The target is a Mycosphaerellaceae protein of the winged helix-like DNA-binding domain superfamily.

Target sequence: MDARIDRDAQLKQLGSQSRLPTQTWYEWFWGIKTKGGPARAIDAATSESLRTAFIQMLDQTEPPAVFKPSEVATQLKQSQLADLGYEKWEEALPAVYHLAFEYREIGEAVILRKGKLLPEDASIEDLDGPIKIGRASS

Starting minibinder: DMEEVDRRLKELEELAEKYNDRKIKLLVLAFKNRVKYYKRIIEESGSPEVAREKIEALEEFGRKVAAAVMREIAKLLQ

Folding the sequences together gives this model.
Amino acid sequence: MDARIDRDAQLKQLGSQSRLPTQTWYEWFWGIKTKGGPARAIDAATSESLRTAFIQMLDQTEPPAVFKPSEVATQLKQSQLADLGYEKWEEALPAVYHLAFEYREIGEAVILRKGKLLPEDASIEDLDGPIKIGRASS
Amino acid sequence: DMEEVDRRLKELEELAEKYNDRKIKLLVLAFKNRVKYYKRIIEESGSPEVAREKIEALEEFGRKVAAAVMREIAKLLQ
Repeated sequence: MDARIDRDAQLKQLGSQSRLPTQTWYEWFWGIKTKGGPARAIDAATSESLRTAFIQMLDQTEPPAVFKPSEVATQLKQSQLADLGYEKWEEALPAVYHLAFEYREIGEAVILRKGKLLPEDASIEDLDGPIKIGRASS
Repeated sequence: DMEEVDRRLKELEELAEKYNDRKIKLLVLAFKNRVKYYKRIIEESGSPEVAREKIEALEEFGRKVAAAVMREIAKLLQ
């Protein structure tokens, strides 16, 4: 009883902490992904439909223009979201972030945070807020 | 040319199988997906200019993916 009650209180406190002003964007963002299972985001990032949408946005976005991850995720039709096990396009956002970092590694994308290039050694776990994505100049 | 693109993709797929590494497999998947997508664009366009442009882009992208794969292999061999 007592251990179960302590555990329930801890879980409620963690959920309540998602609304605190000190919660990092990363903790909030990955909290959503973690509750939906981290494997879902990784699997979704292998999806042909999502990868095609990402490549289309890269091709359409002339440097120095940028696009938001939501502009990729909202291109998915409801049937494509359902194939990924998603009900809403927002659930695909972590997968788009993974694609952005993958394409940066290849040299095809740049990632911006607050209008500045993300440092090359920064990983997705280092993010403190939303990103924008650009096609790398060739 | 498209034959060179297909040859490179096959070579990278063989490397991904040889090292059985998730990151290498994802990099090769990036190349495979783009080849499939651009082949569709080329077929739908019917334009030799579009074909030339997209094939050149695939050759350049393939070189970038190959370089990324080689960097990952080097990390595995450290």

The structures and binding effects described here, however plausible, are computed predictions and not measurements.

The first step, changing the binder's asparagine 33 to lysine, likely disfavors complex formation strongly. Asn33, on helix 2, only grazes target Glu48 and Arg51, and with lysine no reliable bound arrangement emerges. A long cation may be unwelcome beside Arg51. The starting design remains the baseline, which changes only when a step improves on it.

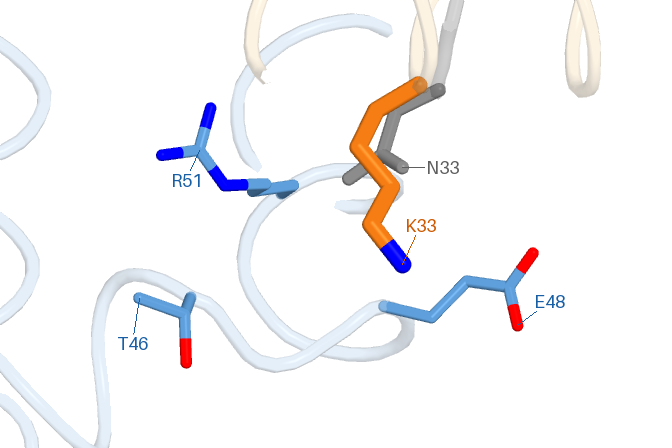
Asparagine 33 to lysine, with the old side chain gray, the new one orange, and target Thr46, Glu48 and Arg51 blue. Each close-up shows one of several predicted models, with close polar atoms joined by dashes; the text counts only contacts that most of the models share.

For arginine 71 to lysine, on helix 3, the computed verdict is strongly detrimental. Arg71 hydrogen-bonds to the backbone of target Glu105, whereas lysine finds no lasting partner. Binder Arg34 also loses its salt bridge to target Asp59, and binder Lys64 its packing against target Glu108. Since charge is conserved, arginine's reach and shape probably matter.

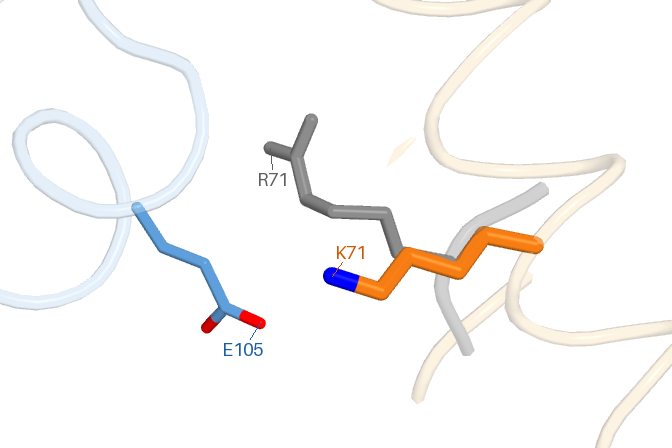
Arginine 71 to lysine, beside target Glu105.

Relative to the baseline, asparagine 33 to valine with arginine 34 to asparagine makes a better predicted binder. Val33 rests against target Arg51 and Ile55, plausibly supplying a compact nonpolar surface that asparagine lacked. Asn34 gives up salt bridges to target Asp59 and Glu108, but stays against Ile55 and hydrogen-bonds to target Tyr103. Asp59 instead engages binder Tyr37 and Lys54, while some contacts lapse, including binder Arg71's hydrogen bond. Both substitutions are carried forward, their separate contributions unknown.

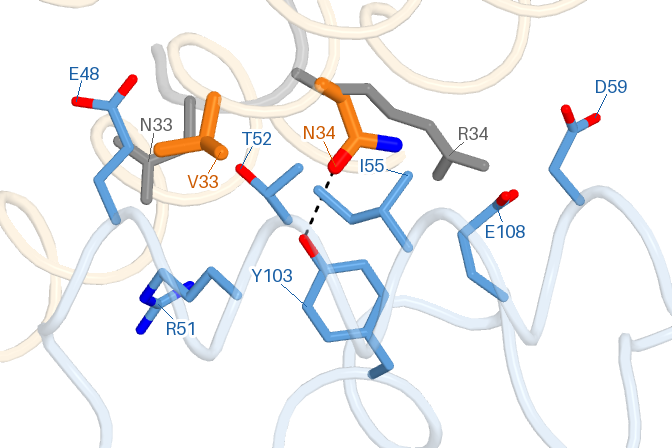
Asparagine 33 to valine and arginine 34 to asparagine, among target Arg51, Ile55, Asp59, Tyr103 and Glu108.

Asparagine 34 to phenylalanine with glutamate 72 to asparagine is a large predicted loss for binding. The pair removes Asn34's hydrogen-bonding amide and the charge that Glu72, on helix 3, holds near target Glu105. The binder can no longer be placed reliably, so the cause is uncertain, though the ring's bulk is a suspect.

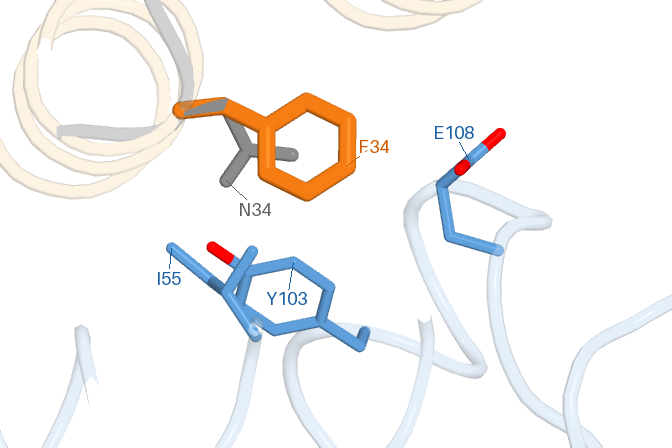
Asparagine 34 to phenylalanine, overlaid on the earlier design's pose, with target Ile55, Tyr103 and Glu108.

Alanine 30 to serine with glutamate 72 to lysine likely favors complex formation. Ser30, on helix 2, keeps alanine's contact with target Tyr103, and its small hydroxyl adds hydrogen bonds to target Arg51 and Glu102. Lys72 turns a like-charge encounter with target Glu105 into a salt bridge, as binder Lys23 loses its own bridge there. Either substitution could explain the gain, and both enter the baseline.

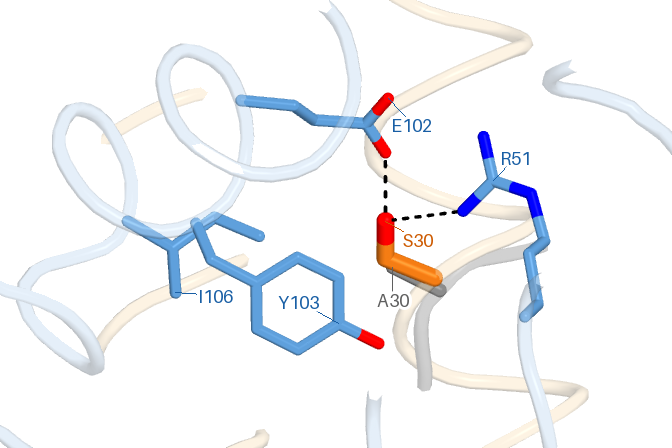
Alanine 30 to serine, with target Arg51, Glu102, Tyr103 and Ile106.

The variant combining leucine 26 to aspartate and serine 30 to glutamate is predicted to be severely impaired. In the baseline, Leu26 on helix 2 brushes target Ile42, Thr46, Arg51 and Glu102, and Ser30 bonds to the last two. No dependable complex emerges for the variant, perhaps because two new carboxylates would lie near Glu102.

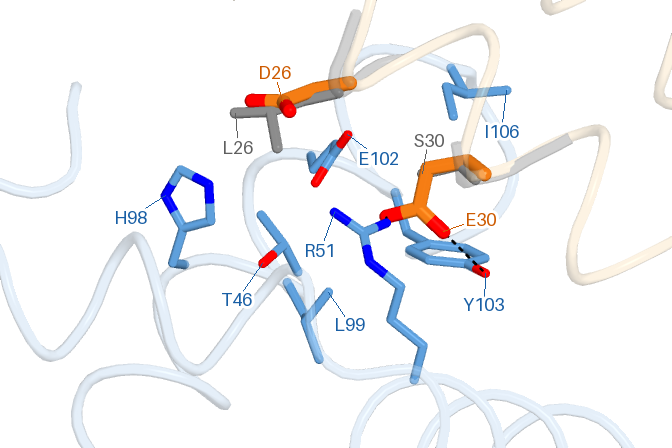
Leucine 26 to aspartate and serine 30 to glutamate, near target Thr46, Arg51, Glu102 and Tyr103.

Compared with the baseline, valine 65 to methionine gives a poorer predicted binder. Both side chains reach from helix 3 to target Ile106, and binder Lys36 even gains packing against target Glu48. The contacts do not explain the decline.

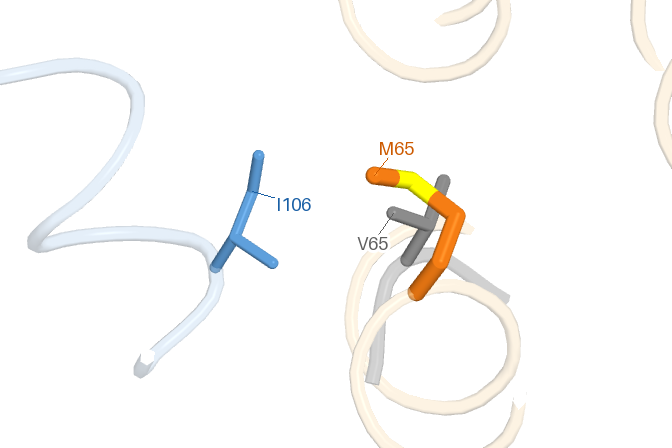
Valine 65 to methionine, beside target Ile106.

Leucine 26 to histidine is a predicted gain for binding. Where leucine only skimmed the surface, histidine settles against target Thr46. Its flat, polar ring may suit this partly polar patch better than a branched hydrocarbon. His26 joins the baseline.

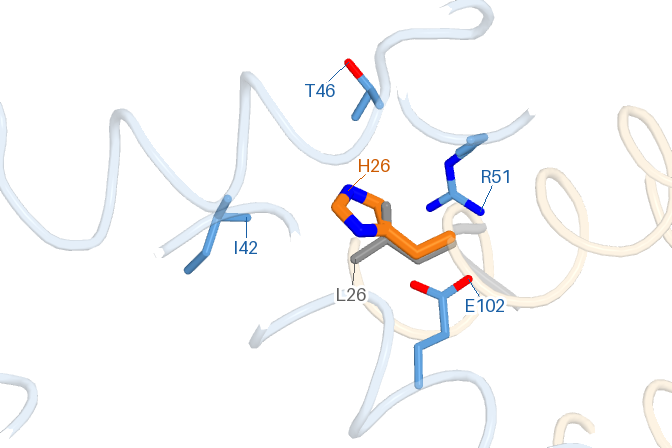
Leucine 26 to histidine, with target Ile42, Thr46, Arg51 and Glu102.

Leucine 29 to serine, on helix 2, is expected to disfavor complex formation strongly. Leucine lies against target Thr46 and Arg51, which serine scarcely reaches. Both target residues, though polar, offer carbon surface that a large aliphatic group can cover.

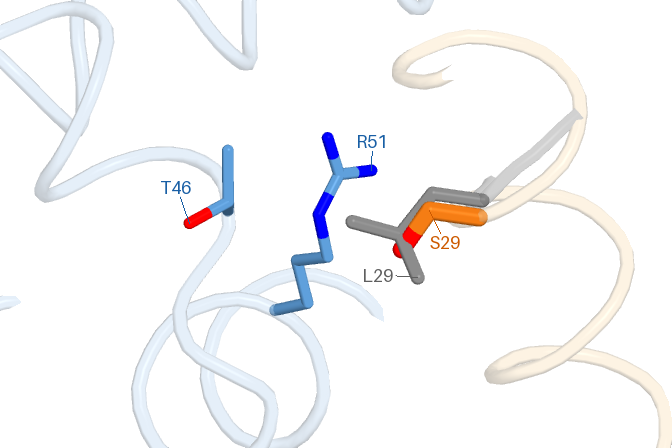
Leucine 29 to serine, beside target Thr46 and Arg51.

For leucine 29 to alanine, the computed verdict is detrimental, though less so than for serine. Of leucine's contacts, only a faint touch on target Arg51 survives. Together the two steps suggest that this position needs both size and nonpolar character.

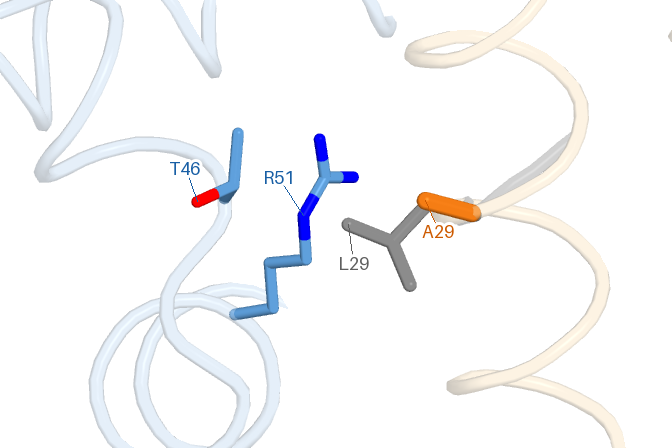
Leucine 29 to alanine, beside target Thr46 and Arg51.

Relative to the baseline, asparagine 34 to phenylalanine with phenylalanine 61 to tyrosine makes a far poorer predicted binder. Phe34 still meets target Ile55 but loses the hydrogen bond to target Tyr103. On helix 3, Phe61 spans target Tyr103, Ile106 and Glu108, whereas Tyr61 retains only Glu108. Binder Lys64 and Arg71, both bonded to the target backbone in the current baseline, lose those bonds. Two enlarged side chains may crowd the Tyr103 region, but the blame cannot be divided.

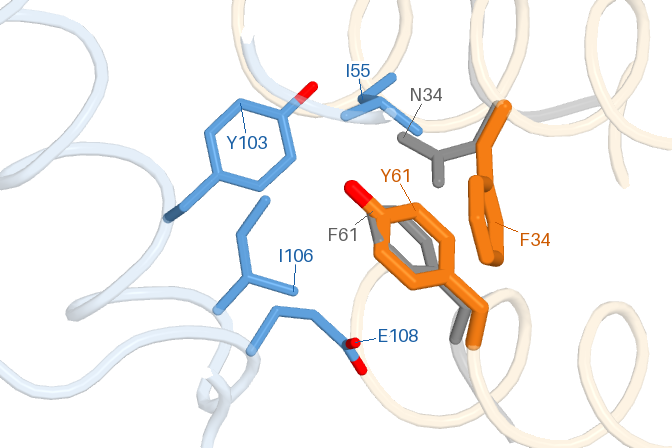
Asparagine 34 to phenylalanine and phenylalanine 61 to tyrosine, with target Ile55, Tyr103, Ile106 and Glu108.

Arginine 22 to lysine with leucine 27 to lysine, both on helix 2, is a large loss for modelled binding. Arg22 leans on target Ile42, while Lys22 holds no stable contact. Lys27 keeps leucine's contact with target Ile106 and adds a salt bridge to target Glu105 and a backbone hydrogen bond to target Glu102. These additions may fail to repay the lost packing or the cost of partly burying a charge.

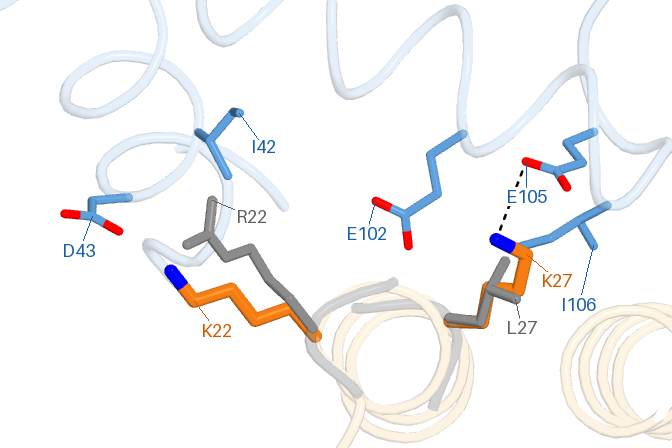
Arginine 22 to lysine and leucine 27 to lysine, with target Ile42, Glu102, Glu105 and Ile106.

Leucine 27 to asparagine likely disfavors complex formation by a wide margin. Asparagine still touches target Ile106, but an amide is presumably a poor partner for that hydrocarbon. Binder Arg71 and Lys72 also release target Glu105, and new salt bridges from binder Lys23 and Lys54 do not compensate.

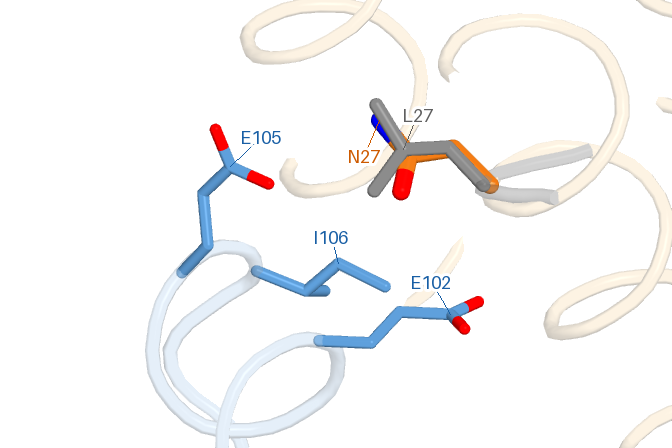
Leucine 27 to asparagine, near target Glu102, Glu105 and Ile106.

With serine 30 to valine and tyrosine 38 to lysine, the predicted verdict is strongly detrimental. Valine lacks the hydroxyl that bonds to target Arg51 and Glu102, and lysine replaces a helix 2 phenol that both covers and hydrogen-bonds to target Asp59. The variant yields no trustworthy complex, and either change could be responsible.

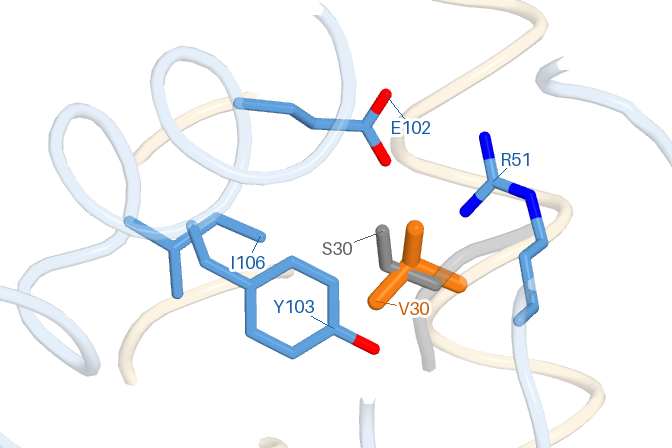
Serine 30 to valine, overlaid on the earlier design's pose, with target Arg51, Glu102, Tyr103 and Ile106.

Against the baseline, asparagine 34 to threonine with lysine 36 to glutamate makes a poorer predicted binder. Thr34 reproduces asparagine's contacts with target Ile55 and Tyr103. Glu36 replaces a salt bridge to target Glu48 with a like-charge pairing, and binder Tyr37 loses its hydrogen bond to target Asp59. Repulsion is a plausible cause, although this step does not isolate it.

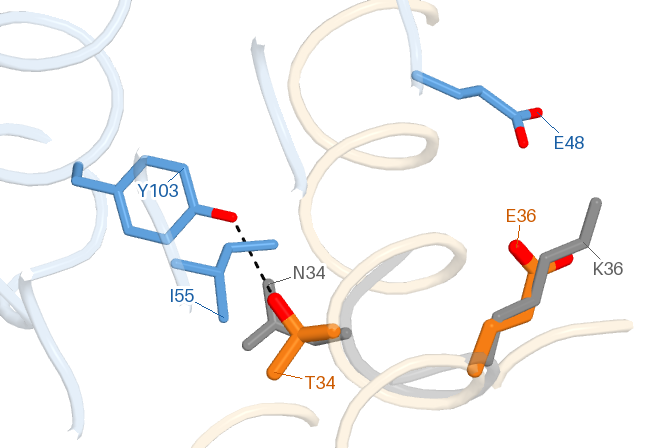
Asparagine 34 to threonine and lysine 36 to glutamate, with target Glu48, Ile55 and Tyr103.

Leucine 27 to arginine is a large predicted loss for binding. Arginine keeps the contact with target Ile106, reaches target Glu102 and forms a salt bridge with target Glu105, but binder Arg71 and Lys72 lose their hold on that glutamate. As with lysine and asparagine, a polar group seems a poor exchange for leucine beside Ile106.

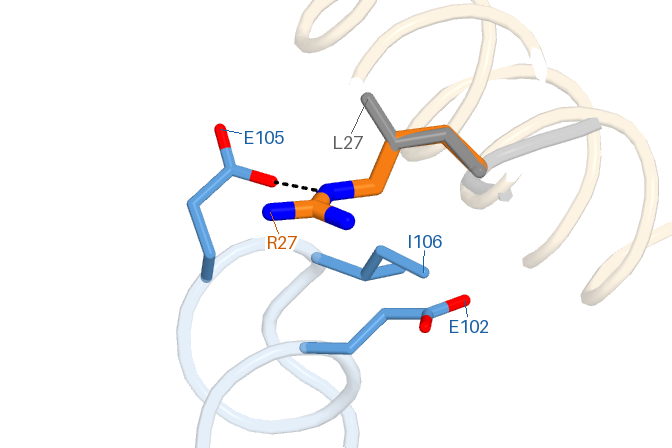
Leucine 27 to arginine, near target Glu102, Glu105 and Ile106.

The best design carries His26, Ser30, Val33, Asn34 and Lys72. It is predicted to bind far better than the start, and its interface is modelled with confidence.

Final sequence: DMEEVDRRLKELEELAEKYNDRKIKHLVLSFKVNVKYYKRIIEESGSPEVAREKIEALEEFGRKVAAAVMRKIAKLLQ

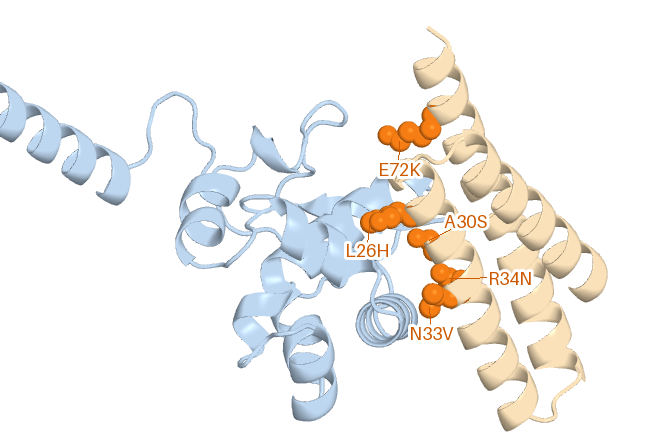
The final complex, with the target pale blue, the binder pale orange and the side chains that differ from the start as orange spheres.

For this target, the predictions favor a nonpolar center: binder Leu27, Phe61 and Val65 around target Ile106, Leu29 against target Thr46 and Arg51, and a compact Val33 against target Ile55. Among these, they favor small hydrogen-bonding side chains, with Ser30 serving target Arg51 and Glu102, and Asn34 serving target Tyr103. Positions 30, 33 and 34 improve only in paired steps, so their individual worth is less certain.

At the rim, the favored design sets rings against the target, His26 on Thr46 and Tyr37 and Tyr38 at Asp59. Its lysines 36, 64 and 72 pair with target Glu48, Glu108 and Glu105, respectively, while arginines 22 and 71 reach target Ile42 and the Glu105 backbone. The predictions argue against shrinking position 29, making 27 polar, lengthening 65 to methionine, or placing lysine at 33 or 71. On the weaker evidence of paired substitutions, they also discourage phenylalanine at 34 and acidic residues at 26, 30 or 36, which face the target's glutamates.